The target was CDP-6-deoxy-L-threo-D-glycero-4-hexulose-3-dehydrase reductase from Gammaproteobacteria, or possibly one domain of it. The site lay on loops offering hydrophobic side chains, polar side chains and accessible backbone.

Target sequence: MSSPTITLRASGAQLSAAAGESCLLEILELHDVAVEYQCRSGYCGACRLKLLKGKVAYRQAPLAFVNDGEILPCCCMPLMDIELEI

Starting minibinder, 65 residues: GREMERRIRRLLDALAAKARRIPGLTRDELYMAFTSNVEYIFGPKVDRRLMERLVEEKIDELLRQ

Folding the sequences together gives this model.
């Protein structure tokens, strides 16, 4: 069973997790994808991204508000193959 | 305005309820979290002076408990 694939819409890049990442933001950072953040804990929402396809899971409900179709990469992991608007 | 203030207060009440479940948040973290989320919901046209005053009030209230 392979790790979920993260597809980036703008570039067409396809990323996958290496062992040890604890959140989607870390996966993106390991592949040199720039994402804004401040708290890295789900508090402020600076890292909000649009999720175009797939689903993610949060370890615990974040404090920050998130609209439908958005995710907080700093505190979630993909549940399946996903596509991000970036 | 009176309506804008009421809406911001409602949002801050919801944020404070969520924040109570997270021990150890500092004043700076609460300020960042609350202002960022109010700006996210109301957009760039939010009355910033009103928002900042209400955020400070809510944080004061939260930290007294």
């Amino acid at each position: 069973m392979s790790s979920p694939t993260i597809t980036l819409r703008a570039s067409g890049a396809q990323l996958s997790a290496a062992a040890g990442e604890s959140c989607l933001l870390e996966i993106l950072e390991l592949h040199d994808v720039a994402v804004e953040y401040q708290c890295r804990s789900g508090y402020c929402g600076a890292c909000r991204l649009k999720l175009l396809k797939g689903k993610v899971a949060y370890r615990q409900a974040p404090l920050a508000f998130v609209n439908d179709g958005e995710i907080l990469p700093c505190c979630c992991m993909p549940l399946m193959d996903i596509e991000l608007e970036i | 305005g009176r309506e804008m203030e009421r809406r911001i207060r409602r949002l801050l009440d919801a944020l404070a309820a969520k924040a109570r479940r997270i021990p150890g948040l500092t004043r700076d973290e609460l300020y960042m979290a609350f202002t960022s989320n109010v700006e996210y919901i109301f957009g760039p046209k939010v009355d910033r002076r009103l928002m900042e005053r209400l955020v400070e009030e809510k944080i004061d209230e939260l930290l007294r408990q």

All structures and statements about binding here came from calculation, and none from experiment.

In the starting design, the initial reference, helix 1 of the binder laid Leu11 and Leu15 against target Phe65, and the following loop reached target Tyr43 and Leu63. Helix 2 covered target Cys44 and supplied hydrogen bonds through its own Asn37 and Tyr40. Each mutant was made from the reference and replaced it only if predicted to be better.

N37Y was predicted to be deleterious. Binder Asn37 had hydrogen-bonded to target Arg48 and the backbone of Tyr43 and Phe65. The mutant could not be placed reliably, perhaps because a bulky phenol cannot reproduce the bonding geometry of a compact amide.

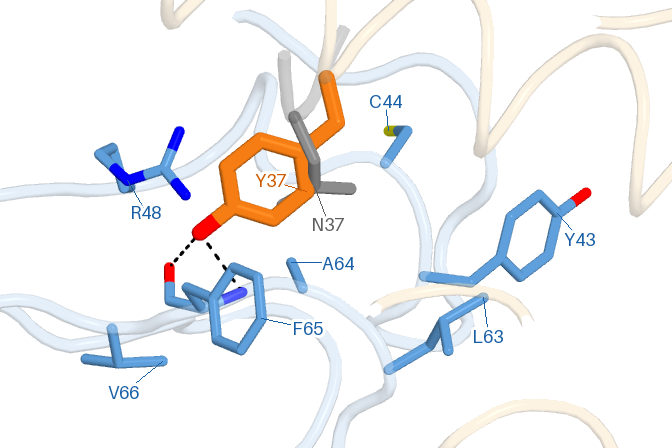
N37Y near target Tyr43, Arg48 and Phe65, with the old side chain gray, the new one orange and target residues blue. In every panel, a dashed line is a polar contact in that particular model; the discussion ignores those that don't recur across predictions.

With A33F, predicted affinity was lower. Ala33 on binder helix 2 had rested against target Tyr43, where there may have been little room for a second ring. No dependable complex was obtained.

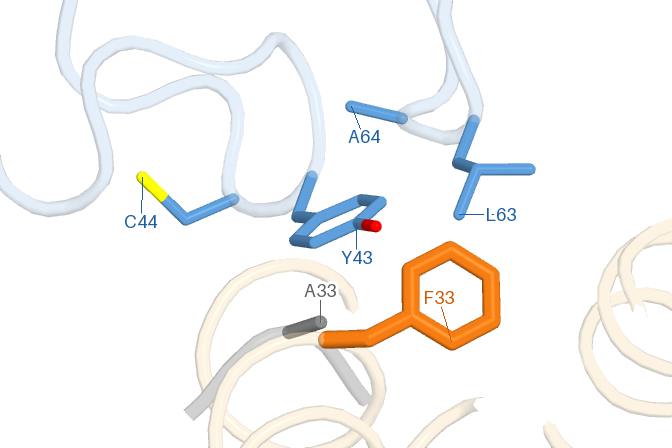
A33F beside target Tyr43 and Cys44.

The modelled interface deteriorated with A14I+L15M+L25I+Y40I. Binder Ala14 had grazed target Phe65, Leu15 had packed against it, and Leu25 had met target Tyr43. Isoleucine at 40 lacked tyrosine's hydrogen-bonding hydroxyl, a plausible cost, but the binding mode was uncertain and no single mutation could be blamed.

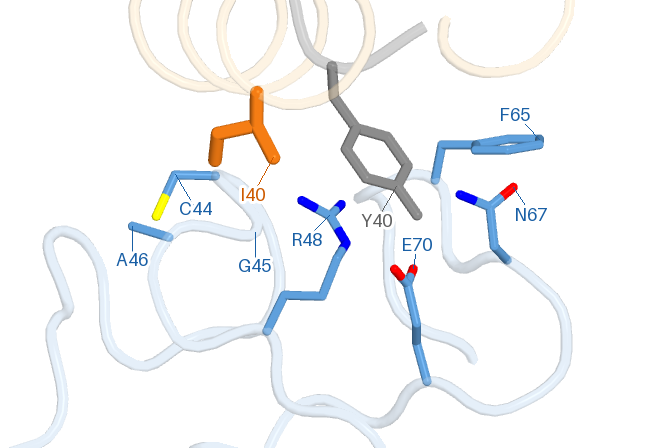
Y40I near target Arg48, Phe65, Asn67 and Glu70.

Y40D was expected to hurt. Binder Tyr40 had lain against target Arg48, Phe65 and Asn67 while hydrogen-bonding to Asn67 and Glu70. Aspartate gave no convincing placement; it was probably too short for those contacts and may have repelled target Glu70.

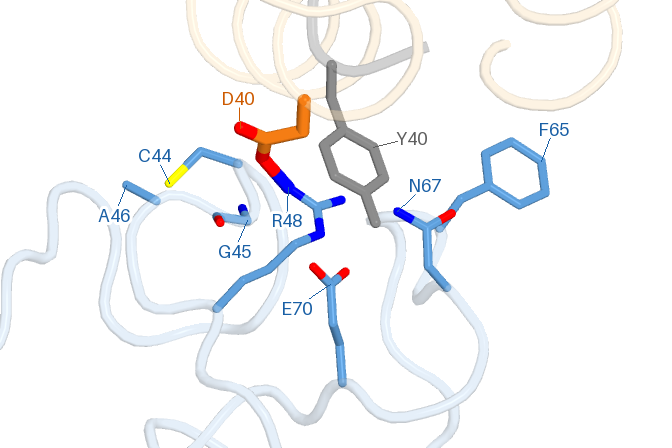
Y40D with target Arg48, Asn67 and Glu70.

L11R+I22V+S36N+N37Q lowered predicted affinity. It put a charge where binder Leu11 had met target Phe65, shortened a hydrophobic loop residue, enlarged the serine beside target Cys44 and lengthened the amide at 37. Any of these might explain why the bound arrangement was unresolved.

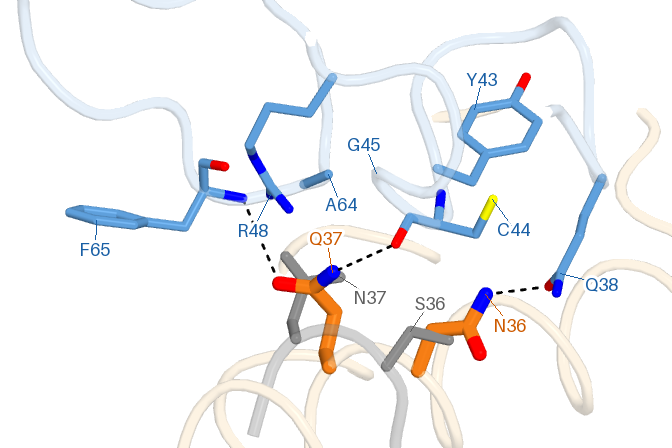
N37Q and S36N near target Tyr43, Cys44 and Arg48.

I22F+I41A greatly improved the modelled interface and became the reference. In the binder loop, Ile22 had touched target Tyr43 and Leu63; Phe22 instead lay against target Gln60, Pro62 and Leu63. Binder position 41 only brushed target Phe65 before and after. Aromatic rings pack well against proline, making Phe22 the likelier contributor, though neither mutation was tested alone.

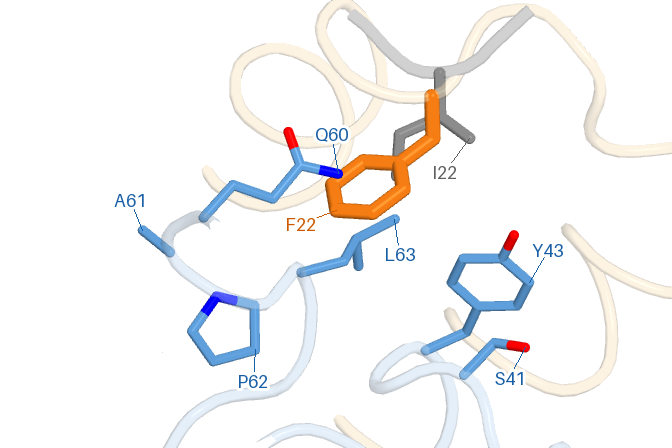
I22F with target Tyr43, Gln60, Pro62 and Leu63.

A33L was predicted to be strongly deleterious. Leucine replaced the binder methyl group facing target Tyr43, and no reliable complex emerged. Together with A33F, this suggested a space too tight for large side chains, whether aromatic or aliphatic.

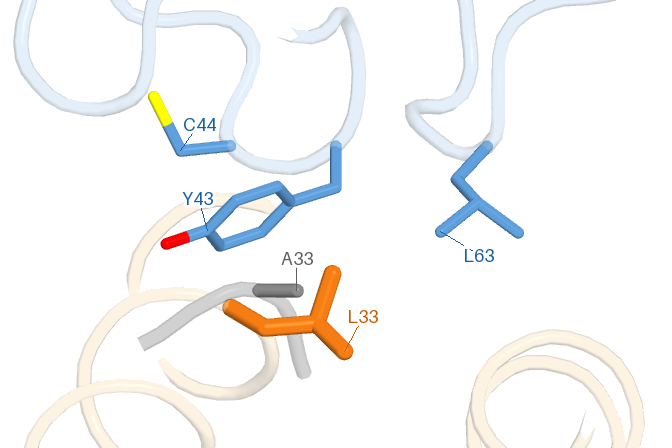
A33L beside target Tyr43, Cys44 and Leu63.

Predicted affinity was far lower for F22D+A33L+F34Y+N37G. Besides repeating A33L, it removed the binder ring on target Pro62 and the hydrogen-bonding amide at 37; binder Phe34 had only skimmed target Leu63. The mutant's position on the target was uncertain, and these likely costs could not be separated.

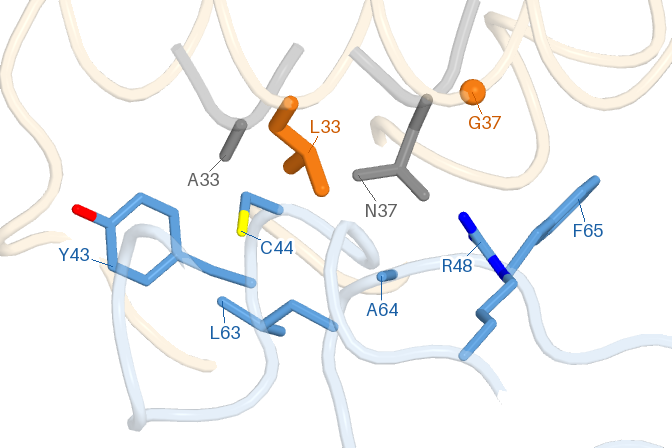
N37G and A33L near target Tyr43, Arg48 and Phe65.

L15P+K18G was expected to hurt severely. Binder Leu15 had contacted target Phe65, while Lys18 had leaned on target Leu63 and hydrogen-bonded to the Pro62 backbone. Proline and glycine both tend to destabilize helices, so the lack of a credible complex could reflect a disturbed helix 1 as well as missing side chains.

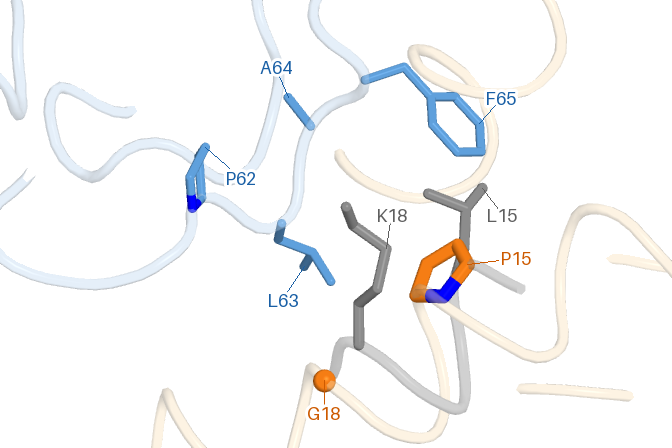
K18G and L15P with target Pro62, Leu63 and Phe65.

R21V was predicted to be roughly neutral and was not kept. Binder Arg21 had touched target Ala61 and hydrogen-bonded to its backbone, whereas valine scarcely reached target Gln60. Binder Met32 also lost contact with target Gln38. The contacts did not explain why these losses cost so little.

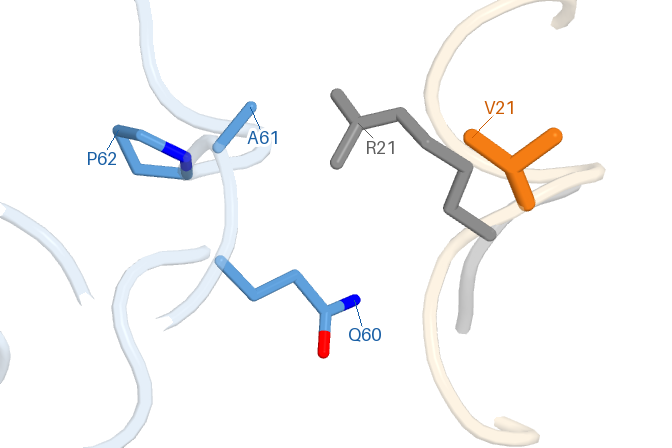
R21V near target Gln60, Ala61 and Pro62.

With L15R, the modelled interface deteriorated sharply. A charged side chain replaced the binder leucine against target Phe65, and the mutant found no trustworthy placement. Burying a charge in this hydrophobic contact was a likely penalty.

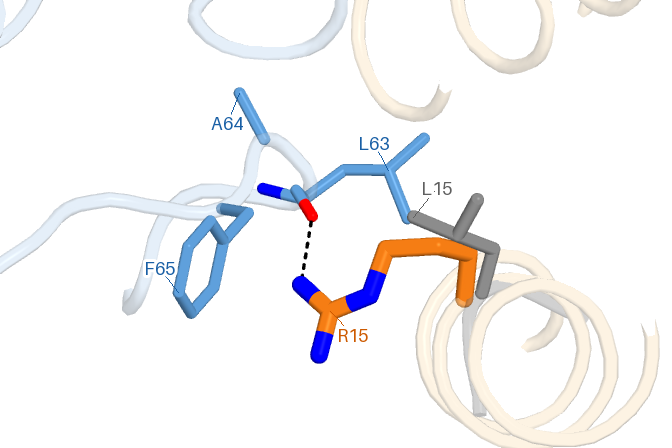
L15R beside target Leu63, Ala64 and Phe65.

A14W gave much lower predicted affinity. Like Ala14 in the reference, tryptophan contacted target Phe65, but binder Leu11, Leu15 and Asn37 all lost their packing against that ring. The large indole appeared to keep its own contact at its neighbours' expense.

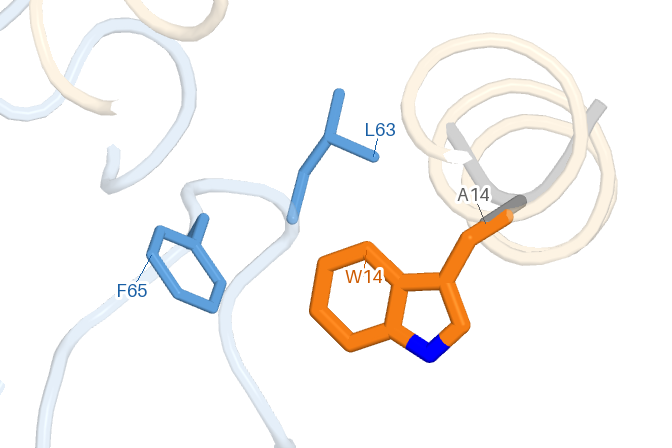
A14W with target Leu63 and Phe65.

K18R was predicted to be beneficial and was carried forward. Binder Lys18 had hydrogen-bonded to the backbone of target Pro62; arginine bonded instead to that of Leu63 and Ala64, and extended its packing from Leu63 to Phe65 as well. Binder Arg21 picked up a bond to the target Pro62 backbone. The broad guanidinium group probably suited bridging neighbouring carbonyls better than lysine's amine did.

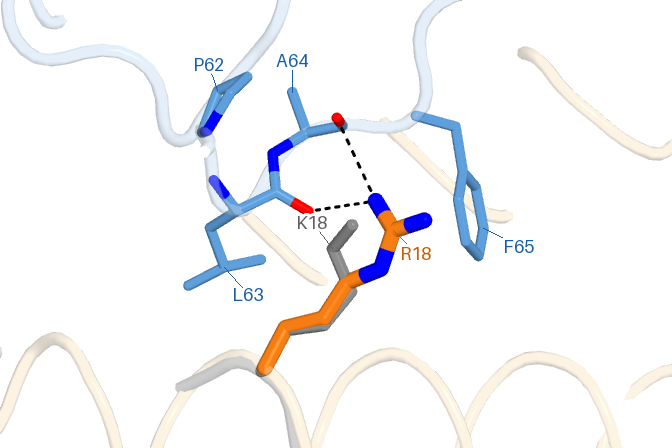
K18R near target Pro62, Leu63, Ala64 and Phe65.

Predicted affinity was higher with R10A+L11A+A14I+M32H, which became the reference. Binder Met32 had rested on target Tyr43 and Cys44; histidine kept the Cys44 contact and hydrogen-bonded to target Gln38. Binder positions 11 and 14 both stayed on target Phe65, while position 10 had no persistent contact in either form. The new bond or the redistributed bulk on helix 1 may have helped, but neither was isolated.

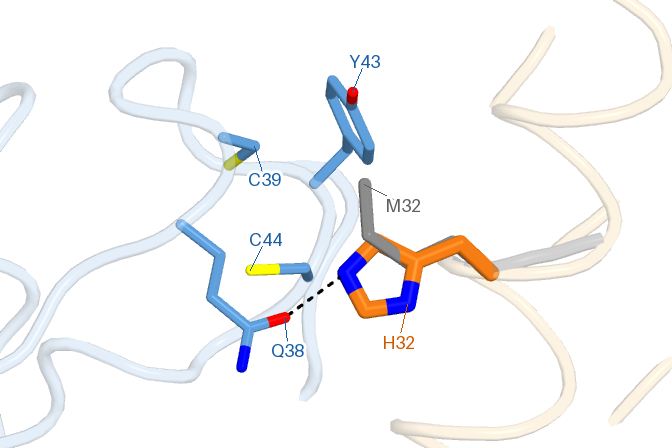
M32H with target Gln38, Tyr43 and Cys44.

R18P+Y40N made the modelled interface deteriorate greatly. Proline removed binder Arg18's bonds to the target backbone and risked bending helix 1. Asparagine probably could not span target Arg48, Phe65, Asn67 and Glu70 as tyrosine had. No well-defined complex was available to check either idea.

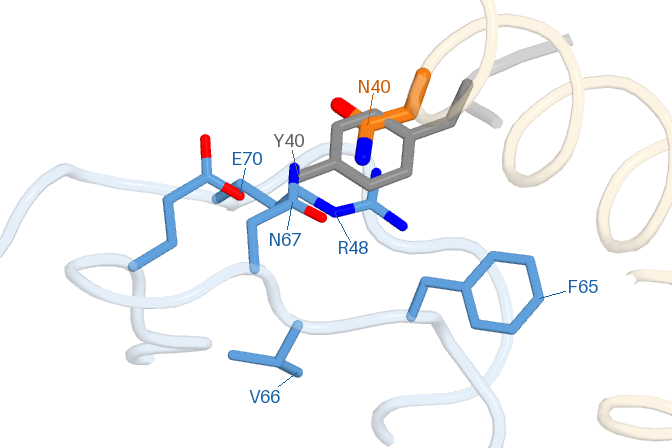
Y40N near target Arg48, Phe65, Asn67 and Glu70.

L62F left predicted affinity about unchanged, and the reference stood. Neither side chain at this position on binder helix 3 made lasting contact with the target. A backbone hydrogen bond from binder Arg21 to target Gln60 disappeared, at little apparent cost.

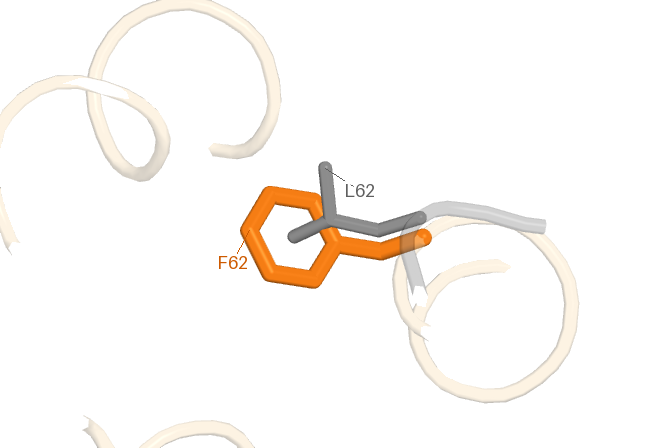
L62F, with no target residue close enough to be drawn.

L15V+F34W was expected to hurt badly. Binder Leu15 had packed against target Leu63 and Phe65, while Phe34 had hardly reached Leu63. Valine is shorter and less suited to helices, and tryptophan may have crowded its surroundings, but the mutant could not be positioned with confidence.

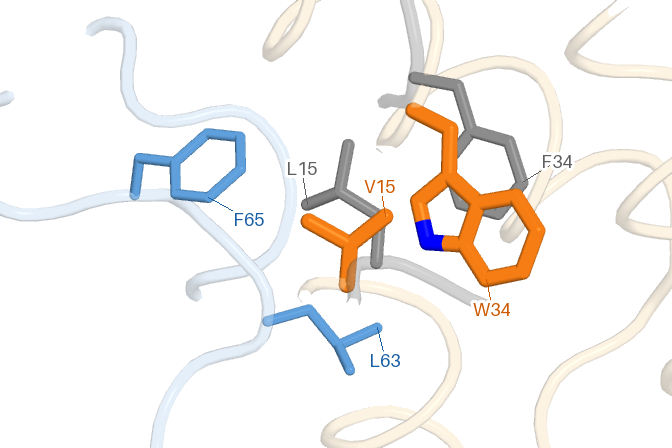
L15V and F34W with target Leu63 and Phe65.

The best design carried R10A+L11A+A14I+K18R+I22F+M32H+I41A. Its interface was modelled with confidence, and its predicted affinity was far higher than that of the starting design.

Final sequence: GREMERRIRAALDILAARARRFPGLTRDELYHAFTSNVEYAFGPKVDRRLMERLVEEKIDELLRQ

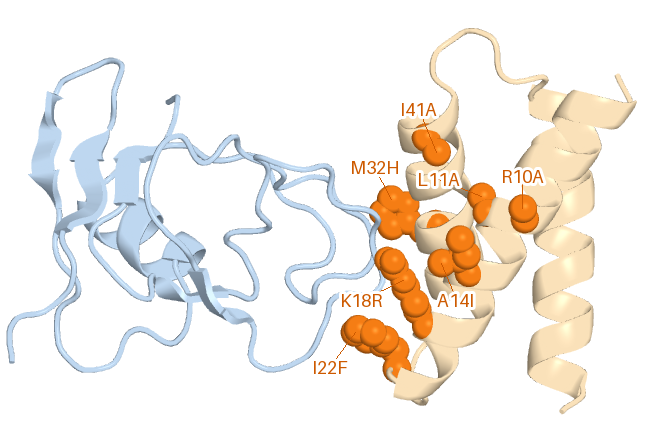
The final complex, with the target pale blue, the binder pale orange and side chains that differ from the start as orange spheres.

Overall, the predictions favored a binder that surrounded target Phe65 and Leu63 with hydrophobic side chains while hydrogen-bonding to the nearby loop backbone. On binder helix 1, that meant leucine at 15 and arginine at 18. On helix 2, it meant a small residue at 33 against target Tyr43, asparagine at 37 for the target backbone and Arg48, and tyrosine at 40 reaching target Asn67 and Glu70. Binder Phe22 on target Pro62, His32 bonded to target Gln38, and Ala11, Ile14 and Ala41 around target Phe65 were favored too, though only within combinations.

The predictions disfavored large side chains at binder position 33, tryptophan at 14, arginine at 15, tyrosine at 37 and aspartate at 40. Every combination that replaced binder Leu15, Asn37 or Tyr40, or put proline into helix 1, also lowered predicted affinity.